# Fitting a minibinder to a CR-type domain from Chloroflexota

The target, from a CR-type domain-containing protein of Chloroflexota: MMMRKRCPYCRGRGIVLETEGATSVSESCPVCNRRGYNLVPGDARSCSLCGGSGRTGVAGSWKPCPDCGGIGSRW

The starting 87-residue minibinder: SLEEKFEKAKDIFEEKFEEFIEQGIEDFMVAFILADDYAKEELEIKENEDPELAEEFDELIENHKPEFEKMFEKALKKFKLKKLLNN

Folding the sequences together gives this model.
Amino acid sequence: MMMRKRCPYCRGRGIVLETEGATSVSESCPVCNRRGYNLVPGDARSCSLCGGSGRTGVAGSWKPCPDCGGIGSRW
Amino acid sequence: SLEEKFEKAKDIFEEKFEEFIEQGIEDFMVAFILADDYAKEELEIKENEDPELAEEFDELIENHKPEFEKMFEKALKKFKLKKLLNN
């Protein structure tokens, strides 16, 4: 059964920052497509690579975790 | 405690908004997203260690978004006035 789970990549906001040249702008979250959540099985496990955060990198330069695609869960 | 971390987060947001405004950021959503990421890091709120706290914190921040927006707009107006008087 699929459940709604807060998207960890955007912190449930549905938007993220993108840098375009010298400016930063808000854009739709590439993981959840502005929903703020993803559909995951009720028995999904936390992604071990990102620890459930859906993120790799450093503040200001986050990228979707390559292992879970940014969802933070694996099944 | 969640309440204690949220009170500290408000202080962090205020400090970061001032820093971001000095750097030329005038868009609330850009400043809000940056400040939120810094506050969560500063307060050591980690998804893998305490996922329930992380979720509750994110919900509290989002539920108080209008308050943070007023905080940002107040800081931005103050900065712009200060810049005009110092010219």
């Amino acid at each position: 059964m699929m459940m709604r789970k807060r998207c960890p990549y955007c912190r449930g906001r549905g938007i993220v920052l993108e840098t375009e040249g010298a400016t930063s702008v808000s854009e739709s979250c590439p993981v959840c497509n502005r929903r703020g959540y993803n559909l995951v099985p009720g028995d999904a496990r936390s992604c071990s690579l990102c620890g459930g955060s859906g993120r790799t990198g450093v503040a200001g330069s986050w990228k979707p975790c390559p292992d879970c695609g940014g969802i933070g869960s694996r099944w | 405690s969640l309440e204690e971390k949220f009170e500290k987060a408000k202080d962090i947001f205020e400090e970061k908004f001032e820093e971001f405004i000095e750097q030329g950021i005038e868009d609330f959503m850009v400043a809000f997203i940056l400040a939120d990421d810094y506050a969560k890091e500063e307060l050591e709120i980690k998804e893998n260690e305490d996922p329930e706290l992380a979720e509750e914190f994110d919900e509290l921040i989002e539920n108080h978004k209008p308050e943070f927006e007023k905080m940002f707009e107040k800081a931005l107006k103050k900065f712009k006035l200060k810049k005009l008087l110092n010219n």

The site on the target combined strand residues K5, R6, I15 and L17 with loops carrying R11, G12, R13, the stretch from S48 to S53, R55, A59 and W62. All structures here were predicted, and every binding outcome is a computational estimate, with nothing measured.

In each round, a script made two swaps in the template, meaning the best binder so far. Swaps were carried forward only when their variant became the new template.

## Helices 2 and 3 of the binder

Round 1 made L34Y and D37S in helix 2. The starting design had no reliable pose, so neither old residue had contacts to assign. The variant scored below the template. It could not be placed confidently either, leaving no structural explanation.

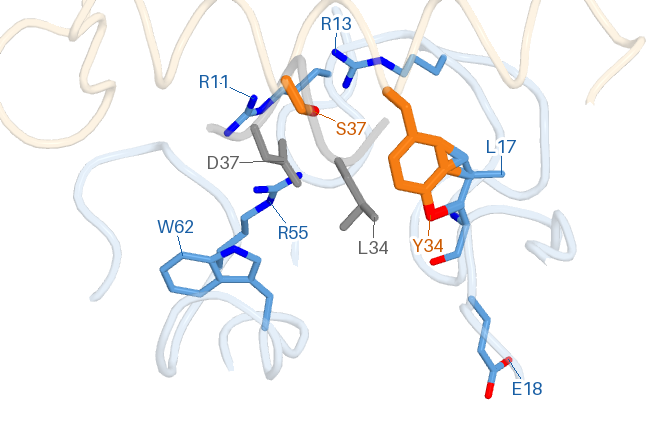
D37S and L34Y with target R11, R13, L17, E18, R55 and W62, showing old side chains in gray, new ones in orange and target residues in blue. Throughout, dashed lines are the polar contacts of just the one model drawn; only those that persist from model to model count as bonds in the text.

Round 2 paired I33D in helix 2 with D58Y in helix 3, again with no known contacts for the old residues. This pair was predicted to destabilize the complex, and the binder's position remained uncertain.

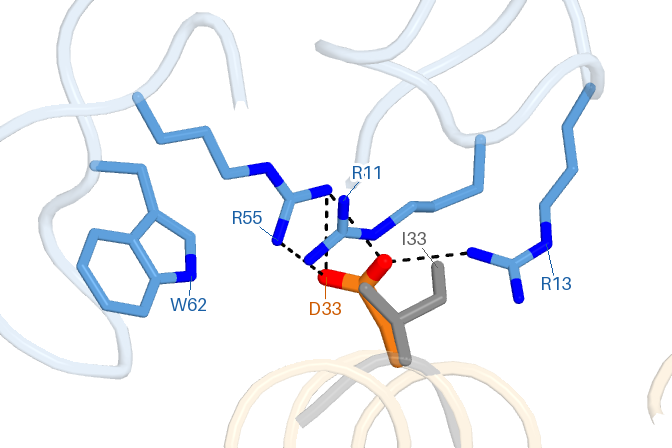
I33D with target R11, R13, R55 and W62, the old binder overlaid on the new pose.

Round 3 tried K40H in helix 2 and E59D in helix 3, on the same unplaced binder. The variant scored far above the template and replaced it. A credible pose emerged, with H40 lying against the target's R11 and hydrogen bonding to it, while D59 had no consistent partner. Removing a positive lysine beside an arginine may have relieved repulsion, although the two swaps were not tested separately.

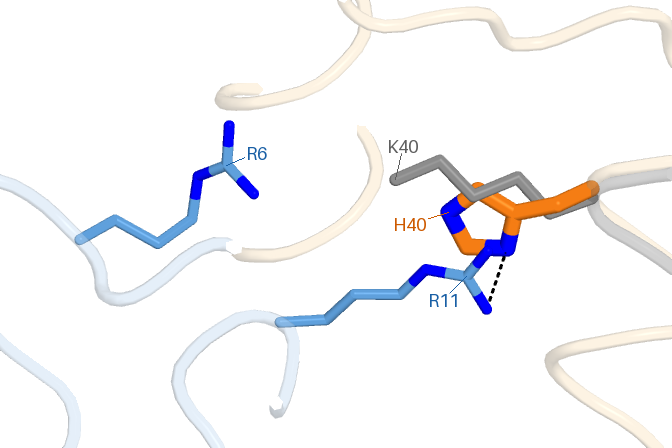
K40H with target R6 and R11.

## The binder's loop and helix 3

Round 4 combined E47H in the loop with E62F in helix 3. E47 had formed a salt bridge with the target's R6 and rested on its G52 and S53, while E62 only grazed its R13. The swaps were predicted to stabilize the complex, and both entered the template.

H47 gave up the salt bridge but lay across target G51, G52 and S53, and F62 settled against R6 and G12. Glycines leave backbone exposed, which may suit flat rings. Elsewhere, binder M29 reached target R13 and binder E55 hydrogen bonded through its backbone to R6, while binder V30 left S24.

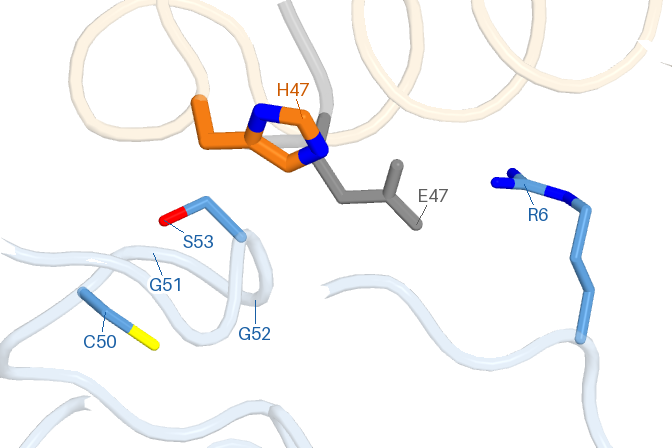
E47H with target R6, C50, G51, G52 and S53.

## Where the helices met the target's arginines

Round 5 brought F32Q and D37F to helix 2. F32 had leaned on the target's R13, and D37 had made salt bridges with its R11 and R55 and a hydrogen bond to its W62. The result scored far below the template. The binder shifted, leaving Q32 without a lasting contact and F37 against target L17, and binder D36 lost its salt bridge to R11. Phenylalanine cannot replace an acid's polar bonds, which probably contributed.

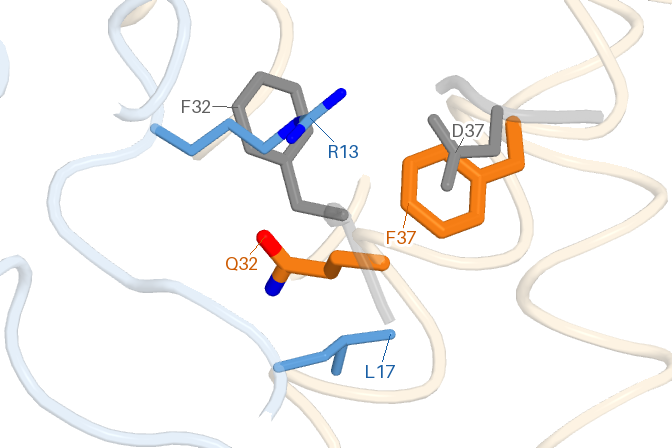
D37F and F32Q with target R13 and L17, the old binder overlaid on the new pose.

Round 6 introduced D37V and D58Y. D37 held the same polar contacts, and D58 in helix 3 sat against the target's R11 in a salt bridge. A large destabilization was predicted. The model could no longer place the binder confidently, plausibly because two negative partners of R11 had gone at once.

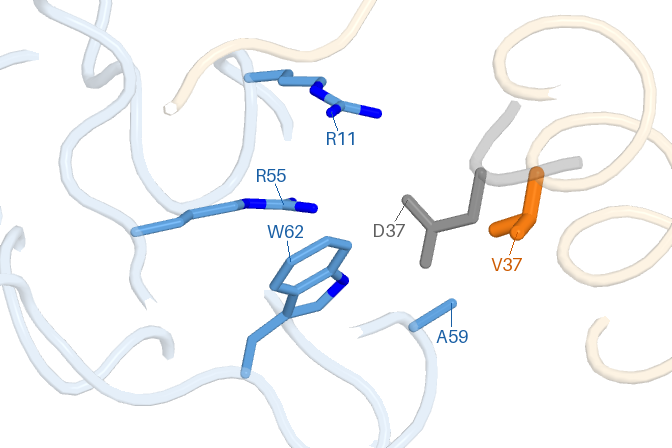
D37V with target R11, R55, A59 and W62, the variant overlaid on the earlier pose.

In round 7, the swaps were L34V and D59N. L34 had packed against the target's L17, and D59 by then formed a salt bridge with its R6. The variant fell below the template in score. The shorter V34 hardly reached L17, N59 kept only a hydrogen bond to R6, and binder E55 lost its backbone bond to R6. Looser packing or the missing charge could have been responsible.

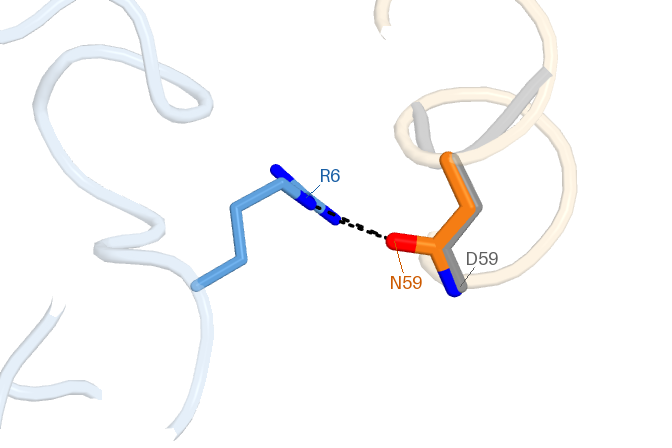
D59N with target R6.

Round 8 joined D37N to E55G. D37 had engaged the target's R11, R55 and W62, and E55 in helix 3 had supplied the backbone bond to its R6. These swaps were predicted to destabilize the complex greatly. The binder adopted another pose, with N37 among target V31, C32, R35 and N38, and G55 making no regular contact. Asparagine is about the size of aspartate, which points to charge, though glycine may also have loosened helix 3.

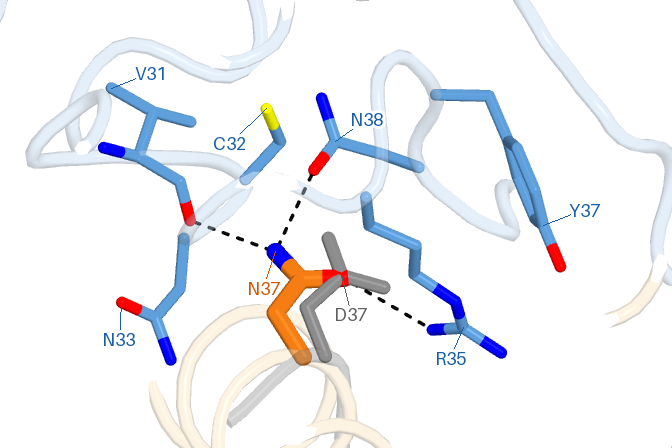
D37N with target V31, C32, N33, R35, Y37 and N38, the old binder overlaid on the new pose.

## The nonpolar contacts and their polar neighbors

Round 9 tested I33L with F62Y. I33 had rested on the target's R13, I15 and L17, and F62 on its R6 and G12. The score landed far below the template's, and no dependable pose remained. Both swaps were chemically mild, so one or both positions may be sensitive to shape, whether leucine's different branching or tyrosine's added hydroxyl.

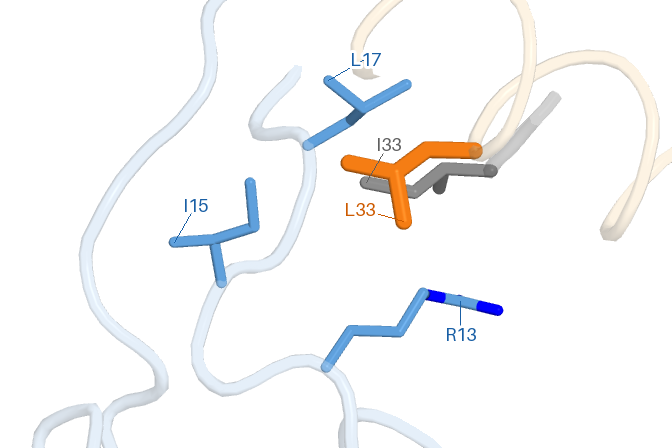
I33L with target R13, I15 and L17.

Round 10 made I33A and H47E. I33 sat on those same target residues, and H47 covered the target's G51, G52 and S53. The model predicted a less stable complex. In a shifted pose, A33 still reached R13, I15 and L17, but E47 only brushed S53. Binder V30 lost target L17, and binder D37 lost its salt bridge to R55. Less bulk at position 33 and the missing loop ring may both have let the binder slide.

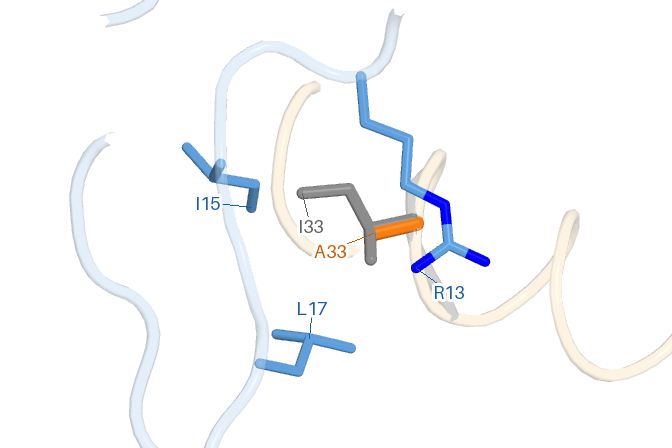
I33A with target R13, I15 and L17, the old binder overlaid on the new pose.

Round 11 changed helix 3 with D58E and D59N, where the old aspartates had formed salt bridges with the target's R11 and R6, respectively. The variant scored about level with the template, which was retained. The longer E58 bridged both arginines and N59 hydrogen bonded to R6, while binder E55 again lost its backbone bond. E58 may have made up for the missing charge. Alternatively, D59N cost little and L34V explained round 7.

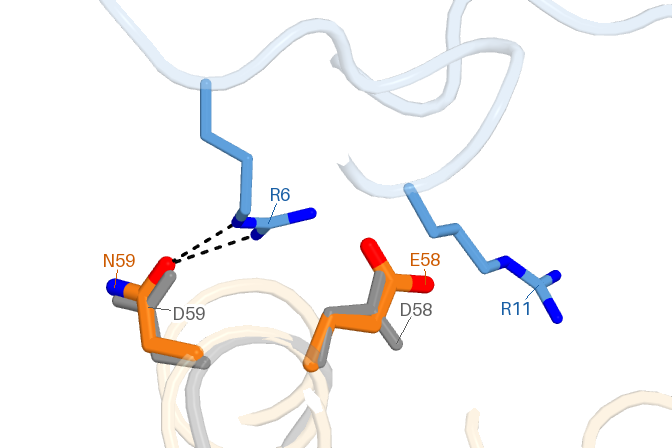
D58E and D59N with target R6 and R11.

Round 12 combined E3M in helix 1 with F32W in helix 2. E3 had no stable contact with the target, whereas F32 lay against its R13. The pair scored above the template, and both swaps were carried forward. M3 made no lasting contact either, and W32 stayed on R13. A broader ring offers arginine more surface and may favor a cation–π interaction, but the contacts were unchanged and an indirect effect of E3M remains possible.

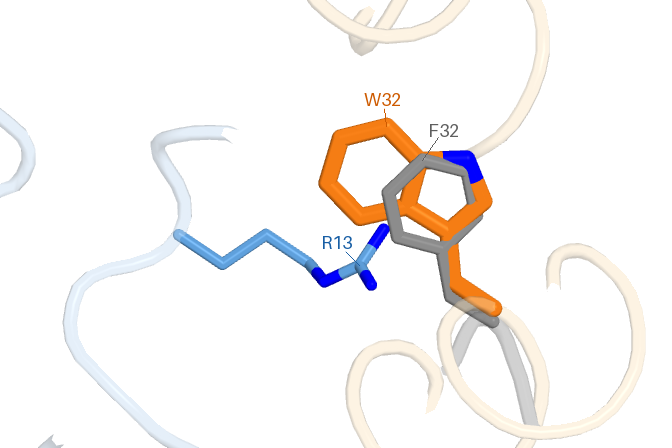
F32W with target R13.

## The face of helix 2 and the adjoining loop

Round 13 tried D37R and H47F. Besides its bonds to the target's R11, R55 and W62, D37 packed against A59 and W62, while H47 lay along G51 to S53. The swaps were predicted to destabilize the complex sharply, and the pose became uncertain. A positive side chain between two arginines would probably be repelled, so the round revealed little about phenylalanine in the loop.

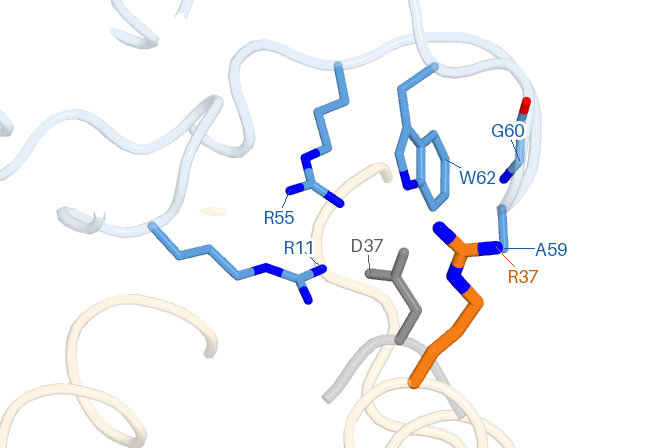
D37R with target R11, R55, A59, G60 and W62, the variant overlaid on the earlier pose.

Round 14 paired D36E with H40D. D36 had formed salt bridges with the target's R11 and R13, and H40 had packed against R11 and hydrogen bonded to it. This variant scored far below the template. E36 kept both salt bridges and D40 made its own to R11, but binder D37 lost target R55, H47 lost G52, and D58 no longer packed on R11. Crowding another acid around R11, losing the ring or lengthening residue 36 may have disturbed the fit.

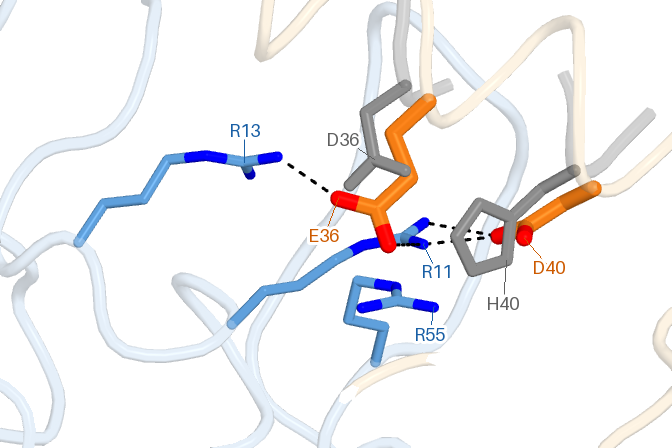
D36E and H40D with target R11, R13 and R55.

Round 15 made L34R and D36G, replacing the leucine on the target's L17 and the aspartate between its R11 and R13. The predicted destabilization was large, with no trustworthy pose. Likely causes included a positive charge in a nonpolar contact, the missing acid and a flexible glycine within the helix.

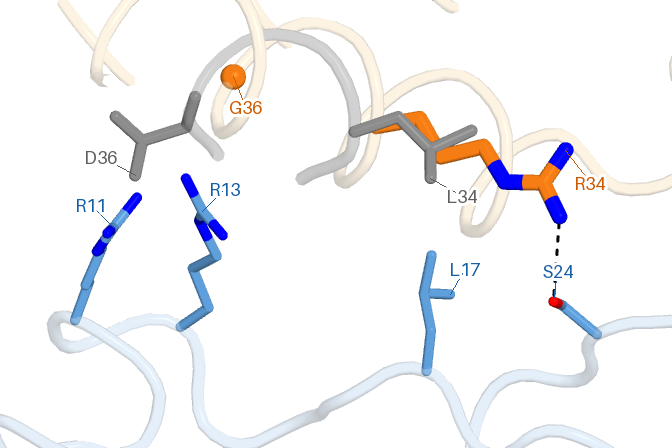
D36G and L34R with target R11, R13, L17 and S24.

Round 16 combined D37N with H47A. D37 occupied its site among the target's R11, R55, A59 and W62, and H47 covered G51 to S53. The pair scored well below the template, a large drop, and the binder could not be placed reliably. As in round 8, neutralizing residue 37 was a plausible cause, though alanine also stripped the loop of its ring.

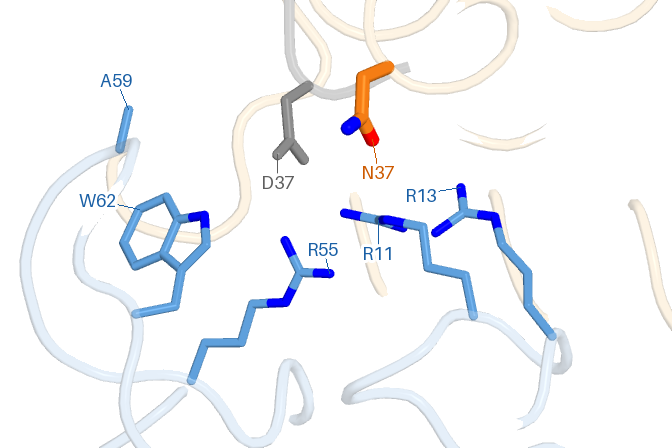
D37N with target R11, R13, R55, A59 and W62.

Round 17 introduced V30A and I33L. V30 had touched the target's L17, and I33 its R13, I15 and L17. A much less stable complex was predicted. A30 scarcely reached L17, while L33 kept isoleucine's partners and binder D36 gained packing against R11. Thinner cover over L17 may have mattered. I33L also featured in round 9's large drop, hinting that the same partners need not mean the same fit.

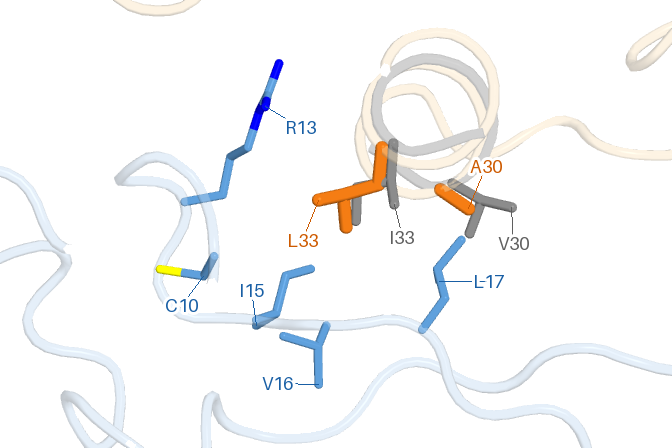
I33L and V30A with target C10, R13, I15, V16 and L17.

## What this target wants from a binder

The best design came from round 12. It carried E3M, F32W, K40H, E47H, E59D and E62F, scored far above the start and had a confidently predicted interface.

Its sequence: SLMEKFEKAKDIFEEKFEEFIEQGIEDFMVAWILADDYAHEELEIKHNEDPELAEEFDDLIFNHKPEFEKMFEKALKKFKLKKLLNN

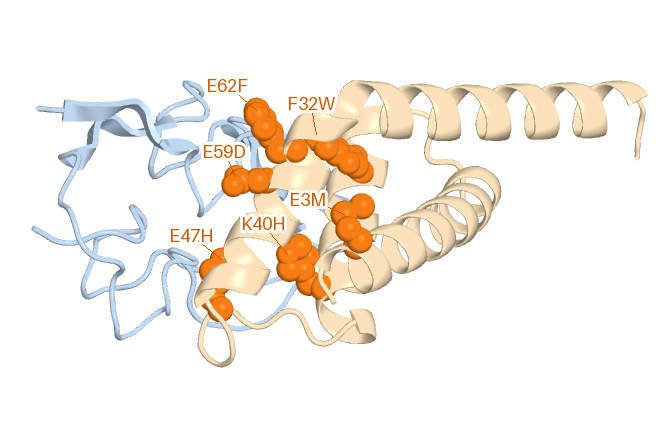
The whole final complex, with the target in pale blue, the binder in pale orange and side chains that differ from the start as orange spheres.

The predictions favored well-placed acids facing the target's positive residues. Binder D36 paired with target R11 and R13, and D37 with R11 and R55 while also bonding to W62. Every variant that replaced D37 scored lower, though always alongside another swap. On helix 3, binder E55 met target K5, D58 met R11 and D59 met R6, with some latitude at 58 and 59 when changed together.

The models also favored nonpolar cover over target I15 and L17, supplied by binder M29, V30, I33 and L34. Rings completed the interface: binder W32 on target R13, H40 on R11, F62 on R6 and G12, and H47 over G51 to S53, beside the hydrogen bond from binder N48 to G51.

Within the limits of paired swaps, the predictions argued against removing the acids at binder positions 36 and 37, putting positive charge at 34, 37 or 40, and shrinking or reshaping 30, 33 and 34. They also disfavored giving up the histidines at 40 and 47, even when an acid at 40 offered a new salt bridge.